A nanobody against the Hpt domain-containing protein of Neorhodopirellula lusitana

The nanobody covers a largely helical surface of the Hpt domain-containing protein from Neorhodopirellula lusitana, where nonpolar leucines and methionines lie alongside histidines and charged side chains. All structures and effects described here are a model's predictions, plausible but not checked by experiment.

Target sequence: MTDEMVQRFSVALARLAGDEDLLIAMATMVTDDAPEVIVRLEQQLEQTEMEEAAASAHKLKGMLSTFETDSPVAELEEVVHAARGGNSRQASESFQACRAPIHELLREIAALKN

Starting nanobody: EVQLQESGGGLVQAGGSLRLSCAASGRTFGIYSMGWFRQAPGKEREFVAEINLKGDRTYYADSVKGRFTISRDNAKNTVYLQMNSLKPEDTAVYYCAADRRDFSFDDYWGQGTQVTVSS

Modelled complex:
């Protein structure tokens, strides 16, 4: 890992007791699986399937929480709770606000594999 | 593994208050959000409240907003639910839940504590 990657994910690495191999293994699983979860979440929001959208957003939040606990993961909390409340407009708007940052975070996580 | 132990349930009259506690033990360094769900007999488990790791973001079901308050003490790995102005409709088994980080991406759950609100 480069010095920049260590600094970016220093809190995540500390939570894993400094286990870089474990962090990279988790990065591999997340980058392999998260794109499908995002596609499913987007479809569920578009079709106002709020119970399903809440579950997908929760799964995505869980996947990313190892690497980041603040923004953009914090906005996924808003998506989960808006969807649980049946507030389809708020759920969709909250996801649109964090969509690009989530893809940027995934790009950063994917860099750990190199 | 993480173990969650709820306490503080009981029988209370309508209009009364209870404070639930949930202590986390074991490998707690991987716990992020914690929350409460409840399940009345014959019904599906429903969301009650959630609090993030820092404790600065909280969420509530509409049915409990203004009456229930979630808080946490990270030094004790404990989450609390202060329940005021209790109604018979709040009668349920209350479950503590914690978000986990591992390859399964499943939550941790406690065994539940009974809350009974009599009219």
């Amino acid at each position: 890992m480069t010095d920049e990657m260590v600094q970016r994910f220093s809190v995540a690495l500390a939570r894993l007791a400094g286990d870089e191999d474990l962090l990279i293994a988790m990065a591999t699983m997340v980058t392999d699986d998260a794109p499908e979860v995002i596609v499913r979440l987007e479809q569920q929001l578009e079709q106002t399937e709020m119970e399903e959208a809440a579950a997908s957003a929760h799964k995505l939040k869980g996947m990313l929480s190892t690497f980041e606990t603040d923004s953009p993961v914090a906005e996924l909390e808003e998506v989960v709770h808006a969807a649980r409340g049946g507030n389809s407009r708020q759920a969709s708007e909250s996801f649109q606000a964090c969509r690009a940052p989530i893809h940027e975070l995934l790009r950063e996580i994917a860099a750990l594999k190199n | 593994e993480v173990q969650l132990q709820e306490s503080g349930g009981g029988l209370v009259q309508a209009g009364g208050s209870l404070r639930l506690s949930c202590a986390a033990s074991g490998r707690t360094f991987g716990i992020y959000s914690m929350g409460w769900f409840r399940q009345a007999p014959g019904k599906e488990r429903e969301f009650v409240a959630e609090i993030n790791l820092k404790g600065d973001r909280t969420y509530y079901a509409d049915s409990v907003k203004g009456r229930f308050t979630i808080s946490r003490d990270n030094a004790k790995n404990t989450v609390y639910l202060q329940m005021n102005s209790l109604k018979p409709e709040d009668t349920a088994v209350y479950y503590c839940a914690a978000d986990r980080r591992d390859f399964s991406f499943d939550d941790y759950w406690g065994q539940g504590t009974q809350v009974t609100v009599s009219s």

Residues are numbered sequentially along each chain, without an antibody scheme. At the start, the binder's CDR3 loop sets F103 against target L22, A25, M26 and M29. Binder F47, in the framework, and E50, in CDR2, meet target H81 and R84. Each variant is made from the current lead, initially this design, and compared with it.

What does the CDR3 swap R101Y do?

Prediction: R101Y is predicted to destabilize the complex. The binder's arginine rests against target T66. With a neutral, stiffer tyrosine there, the nanobody cannot be placed reliably, so its new contacts are unknown.

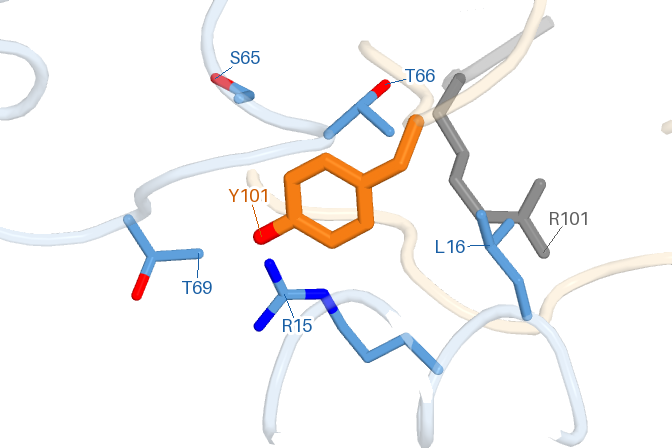
R101Y, with the old side chain in gray, the new one in orange, and target R15, S65, T66 and T69 in blue. Here and below, any dashes link polar atoms that lie close in one sampled model; the text follows the consensus of the predictions, so the two can differ.

What about D107Y, further along CDR3?

Prediction: This swap is also expected to destabilize the complex. The small, acidic aspartate hydrogen bonds to target H58, and a bulky ring may disturb that bond, though the variant's position is too uncertain to tell.

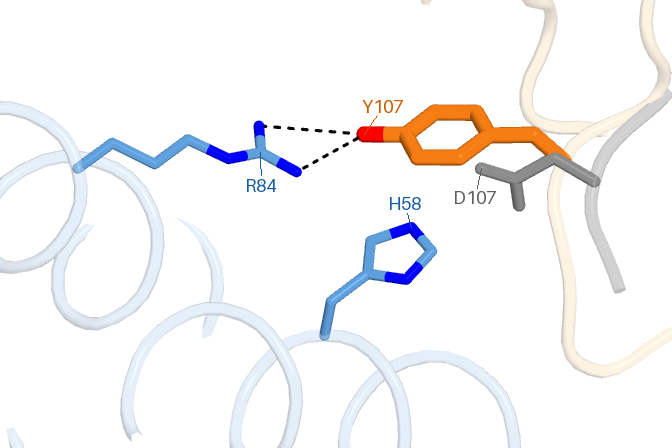
D107Y beside target H58 and R84.

How does Y32Q/S33Y/D99Y, spanning CDR1 and CDR3, fare?

Prediction: Together the swaps are predicted to destabilize the complex. In the current lead, binder Y32 lies against target R15, S65 and T69 and hydrogen bonds to the S65 backbone. Binder S33 grazes target K61 and E77, and binder D99 forms a salt bridge with that lysine. The variant has no dependable pose, and no single swap can be blamed.

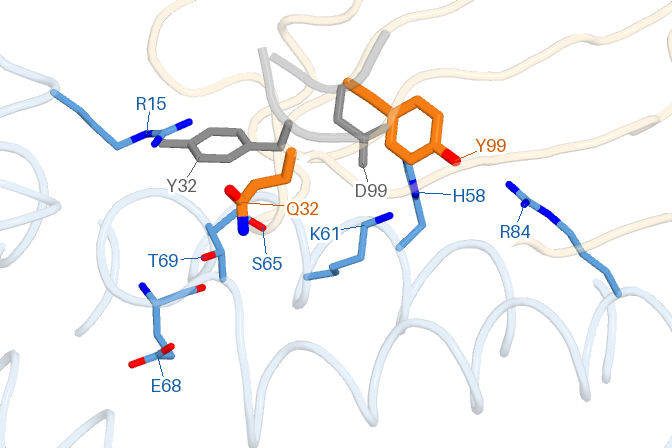
D99Y and Y32Q laid onto the earlier pose, near target R15, H58, K61, S65 and T69.

What happens when F105G removes a CDR3 ring?

Prediction: The model expects F105G to destabilize the complex. The phenylalanine makes a nonpolar contact with target M63 that glycine has no side chain to replace, and no clear arrangement emerges for this variant.

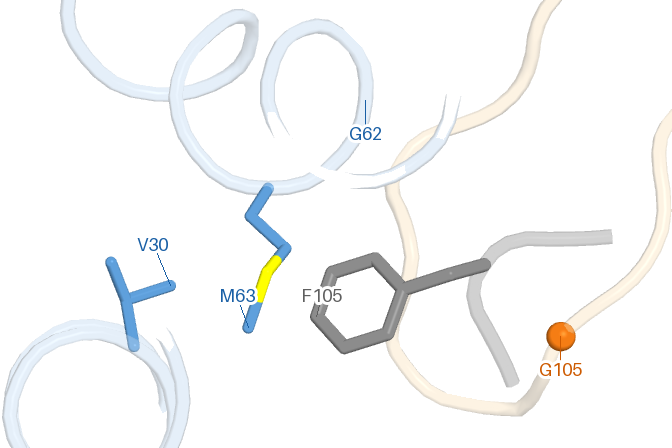
F105G laid onto the earlier pose, with target V30, G62 and M63.

What does the combination G55N/R101Y/D107Y do?

Prediction: It is predicted to stabilize the complex, and it becomes the current lead. The nanobody shifts on the target. Binder Y101 lies against target R15, S65 and T69, where arginine touched T66. Binder Y107 leans on target H58, replacing the aspartate's hydrogen bond, and hydrogen bonds to target R84. Position 55 in CDR2 has no lasting contact before or after.

Elsewhere, binder N52 gains a hydrogen bond to target E77, and binder D99 settles against target H58. Binder Y32 leaves target R15 and T69, and binder E50 loses its salt bridge to target K61. Each tyrosine is unfavorable alone, so the benefit seems to depend on the combination, perhaps through the shifted pose.

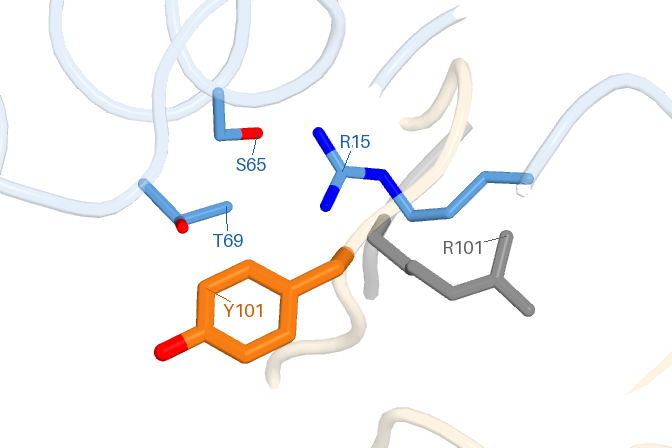
R101Y with the old binder laid onto the new pose, near target R15, S65 and T69.

How does CDR2 respond to N52R?

Prediction: N52R is predicted to destabilize the complex greatly. The asparagine hydrogen bonds to target E77. Arginine could in principle pair with that acid, but it may be too long for the space, and the model finds no convincing placement.

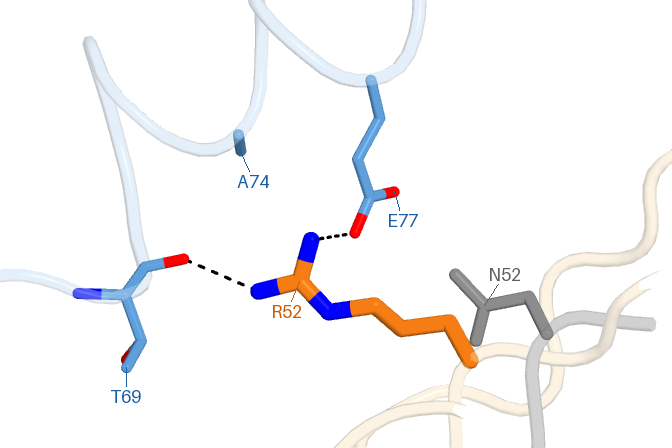
N52R near target T69, A74 and E77.

What follows from R57F/Y59Q/F105N, across CDR2 and CDR3?

Prediction: A large destabilization of the complex is expected. The swaps replace binder R57, which forms a salt bridge with target E78; binder Y59, which hydrogen bonds to target E77 and lies on H81; and binder F105, which touches target M63. The resulting pose is uncertain, and the separate effects cannot be untangled.

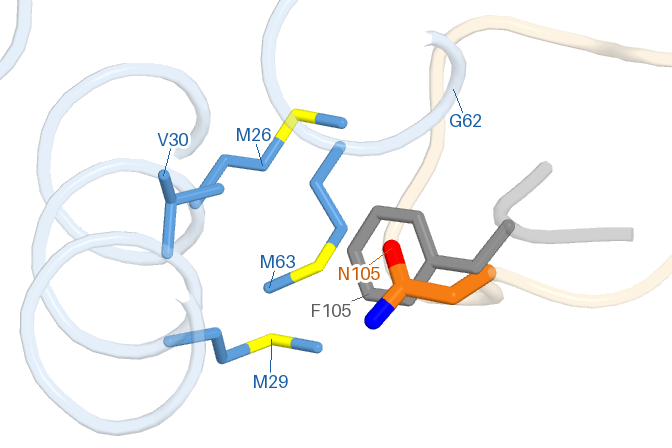
F105N among target M26, M29, V30, G62 and M63.

What does F105G do in the current lead?

Prediction: Here F105G is predicted to stabilize the complex greatly, and it is carried forward. The ring's contact with target M63 gives way to a backbone hydrogen bond from the glycine to target H58. Binder F103 gains a backbone hydrogen bond to target T66, binder D106 a salt bridge to target K59, and binder Y107 a hydrogen bond to target H58.

Small, flexible glycine may let CDR3 fit more closely against the helix. Since the same swap is unfavorable in the starting design, this fit probably relies on the swaps adopted in between.

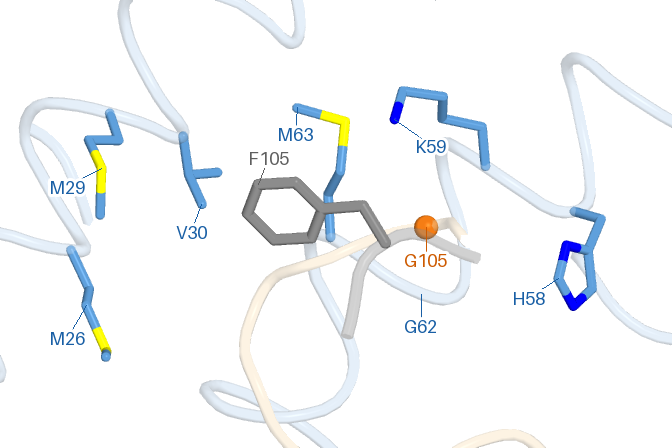
F105G with target M26, H58, K59, G62 and M63.

What is the effect of G30L in CDR1?

Prediction: The swap is expected to destabilize the complex severely. Binder G30 has no persistent target contact and the variant has no reliable pose, so contacts do not explain the result. The loop may need a backbone shape that glycine allows.

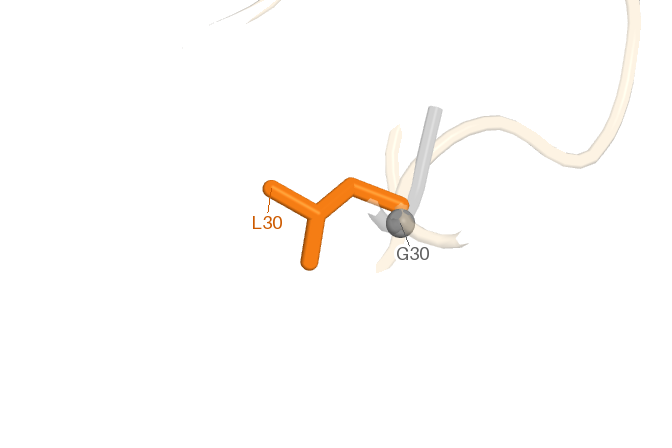
G30L, with no target residue close enough to draw.

What if Y101K puts a positive charge in CDR3?

Prediction: Y101K is predicted to strongly destabilize the complex. The tyrosine lies against target R15, S65 and T69. Lysine lacks that broad ring and, in the current lead's pose, might be repelled by target R15, although where this variant sits is unresolved.

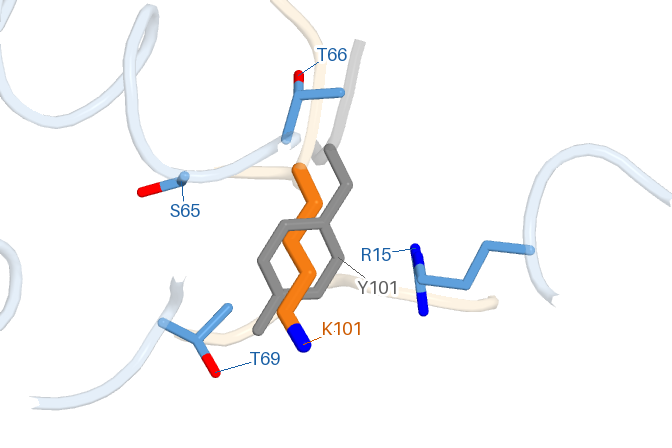
Y101K near target R15, S65, T66 and T69.

How does the neighboring swap D102Q fare?

Prediction: The model has D102Q sharply destabilizing the complex. The residue keeps its backbone hydrogen bond to target T66, but binder F103 loses its own, along with its packing against target L16 and T66. It gains a contact with target M29, while binder K54 gains a salt bridge to target D70. The aspartate may therefore help hold F103 in place.

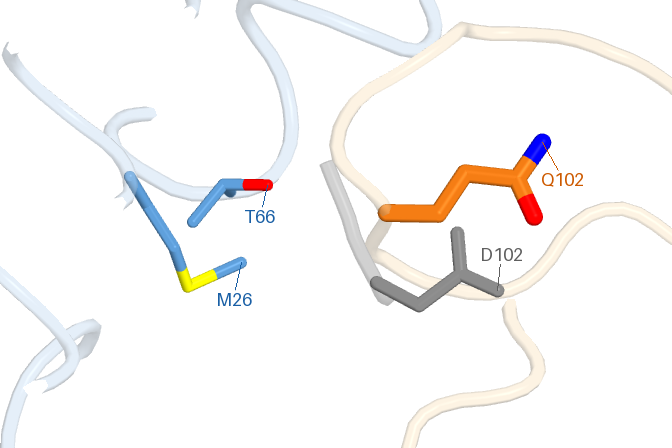
D102Q beside target M26 and T66.

What comes of K54T/R57W/D106S, in CDR2 and CDR3?

Prediction: These swaps are predicted to destabilize the complex by a wide margin. Binder K54 only brushes target T69, and binder R57 by now has no regular partner, whereas binder D106 pairs with target K59. Losing that salt bridge is a plausible cost, but it is not tested alone, and the variant cannot be positioned with confidence.

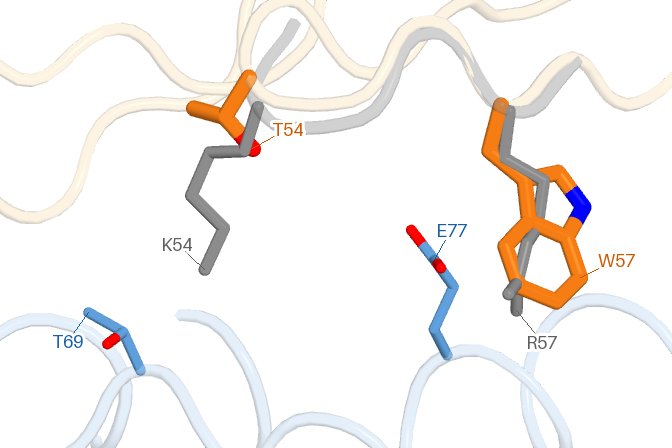
K54T and R57W laid onto the earlier pose, with target T69 and E77.

What does S104N change in CDR3?

Prediction: S104N is expected to destabilize the complex. Serine lightly touches target G62 and M63, while the larger asparagine keeps no consistent contact. Binder F29 gains a contact with target R15. These small changes leave the result largely unexplained.

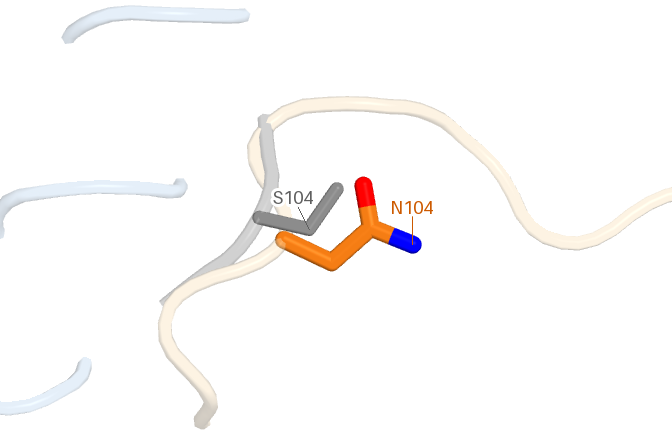
S104N, with no target residue within drawing range.

How does Y59N/Y101S/G105L affect the interface?

Prediction: The complex is predicted to be heavily destabilized. Small polar residues replace binder Y59, at target E77 and H81, and binder Y101, at target R15, S65 and T69. Leucine adds bulk where the binder's backbone bonds to target H58. Any of these could contribute, and no trustworthy pose emerges.

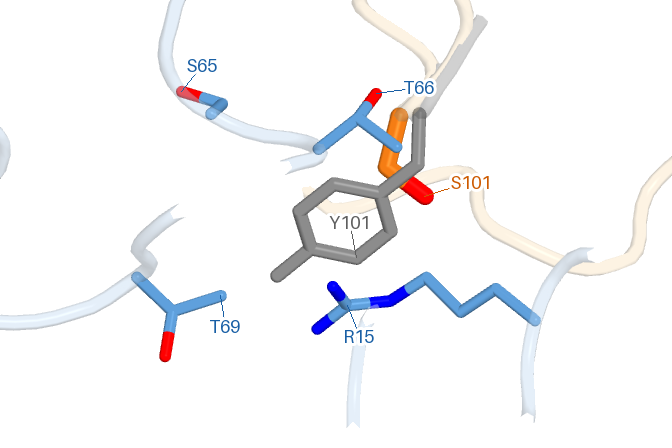
Y101S laid onto the earlier pose, near target R15, S65, T66 and T69.

What happens when Y101F removes only a hydroxyl group?

Prediction: Y101F is predicted to destabilize the complex greatly. The ring leaves target R15, S65 and T69 and merely skims T66. Binder F103 trades target L16, T66 and F67 for M29, and binder E50 comes near the like charge of target E77. The hydroxyl may suit this polar patch and help seat the loop, though no hydrogen bond from it is modelled.

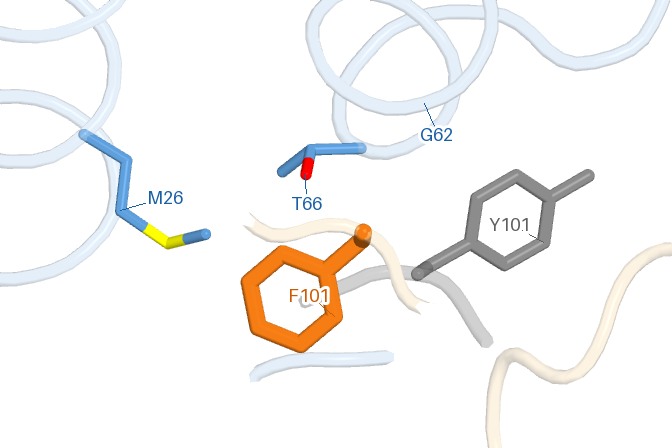
Y101F with the old binder laid onto the new pose, near target M26, G62 and T66.

What does Y59K do in CDR2?

Prediction: Strong destabilization of the complex is expected. The binder's tyrosine hydrogen bonds to target E77 and rests against both E77 and H81. Lysine offers a complementary charge but probably cannot replace the ring's flat surface, and the variant's placement is unclear.

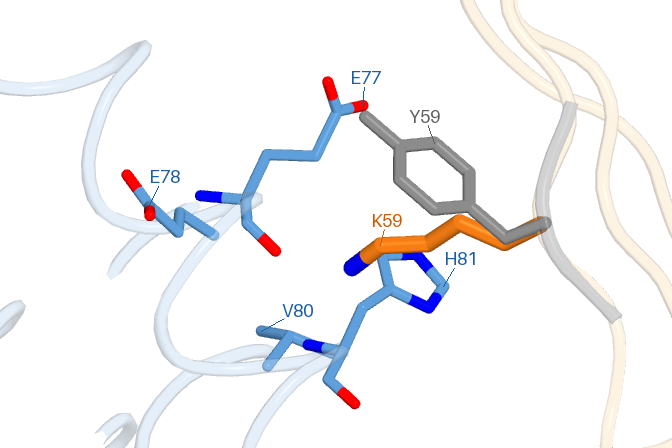
Y59K laid onto the earlier pose, with target E77, E78, V80 and H81.

What is the effect of F29D in CDR1?

Prediction: F29D is predicted to stabilize the complex, and it joins the current lead. Neither phenylalanine nor aspartate holds a steady target contact here, but binder Y101 gains a contact with target T66. The benefit appears indirect, and the contacts do not show how it arises.

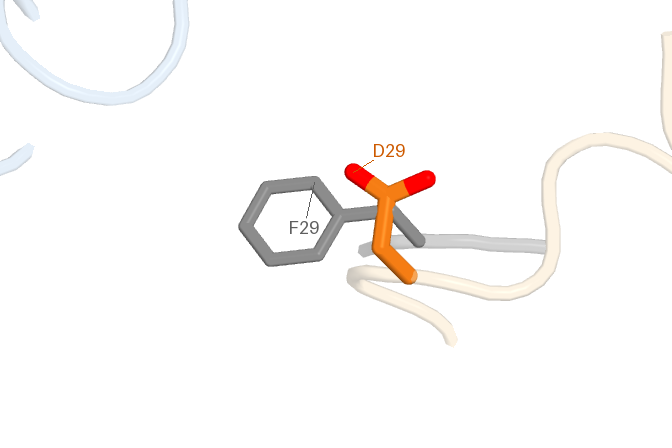
F29D, with no target residue near enough to show.

The best design overall is F29D/G55N/R101Y/F105G/D107Y. Its interface is modelled with confidence, and its complex is predicted to be far more stable than the starting one.

Final nanobody: EVQLQESGGGLVQAGGSLRLSCAASGRTDGIYSMGWFRQAPGKEREFVAEINLKNDRTYYADSVKGRFTISRDNAKNTVYLQMNSLKPEDTAVYYCAADRYDFSGDYYWGQGTQVTVSS

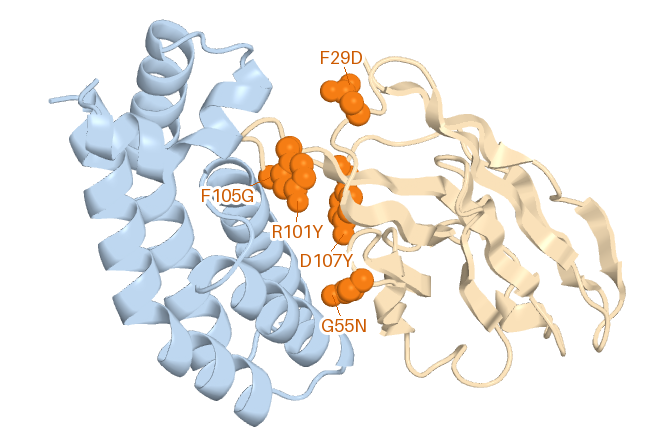
The whole final complex, with the target pale blue, the binder pale orange, and side chains that differ from the start as orange spheres.

What does this target want from a binder?

The predictions favor a closely fitted CDR3. Tyrosine at binder position 101 covers target R15, S65, T66 and T69, while the nonpolar ring of binder F103 meets target L16, L23, M26, T66 and F67. The backbones of binder D102 and F103 bond to target T66. Binder D99, G105 and Y107 hydrogen bond to target H58, with Y107 also reaching target R84, and acidic binder D106 pairs with target K59. Both tyrosines and the glycine are favored only in the company of other swaps.

Outside CDR3, the predictions favor short, polar N52 and aromatic Y59 on the binder, both bonded to target E77. Binder F47 and E50, never varied, remain at target H81 and R84. In CDR1, aspartate at 29 and glycine at 30 are preferred despite having no steady contact.

The predictions argue against long, positive side chains at binder positions 52 and 59, even with an acid nearby. Once CDR3 is seated, they also disfavor lysine at 101 and seemingly mild swaps such as Y101F, D102Q and S104N.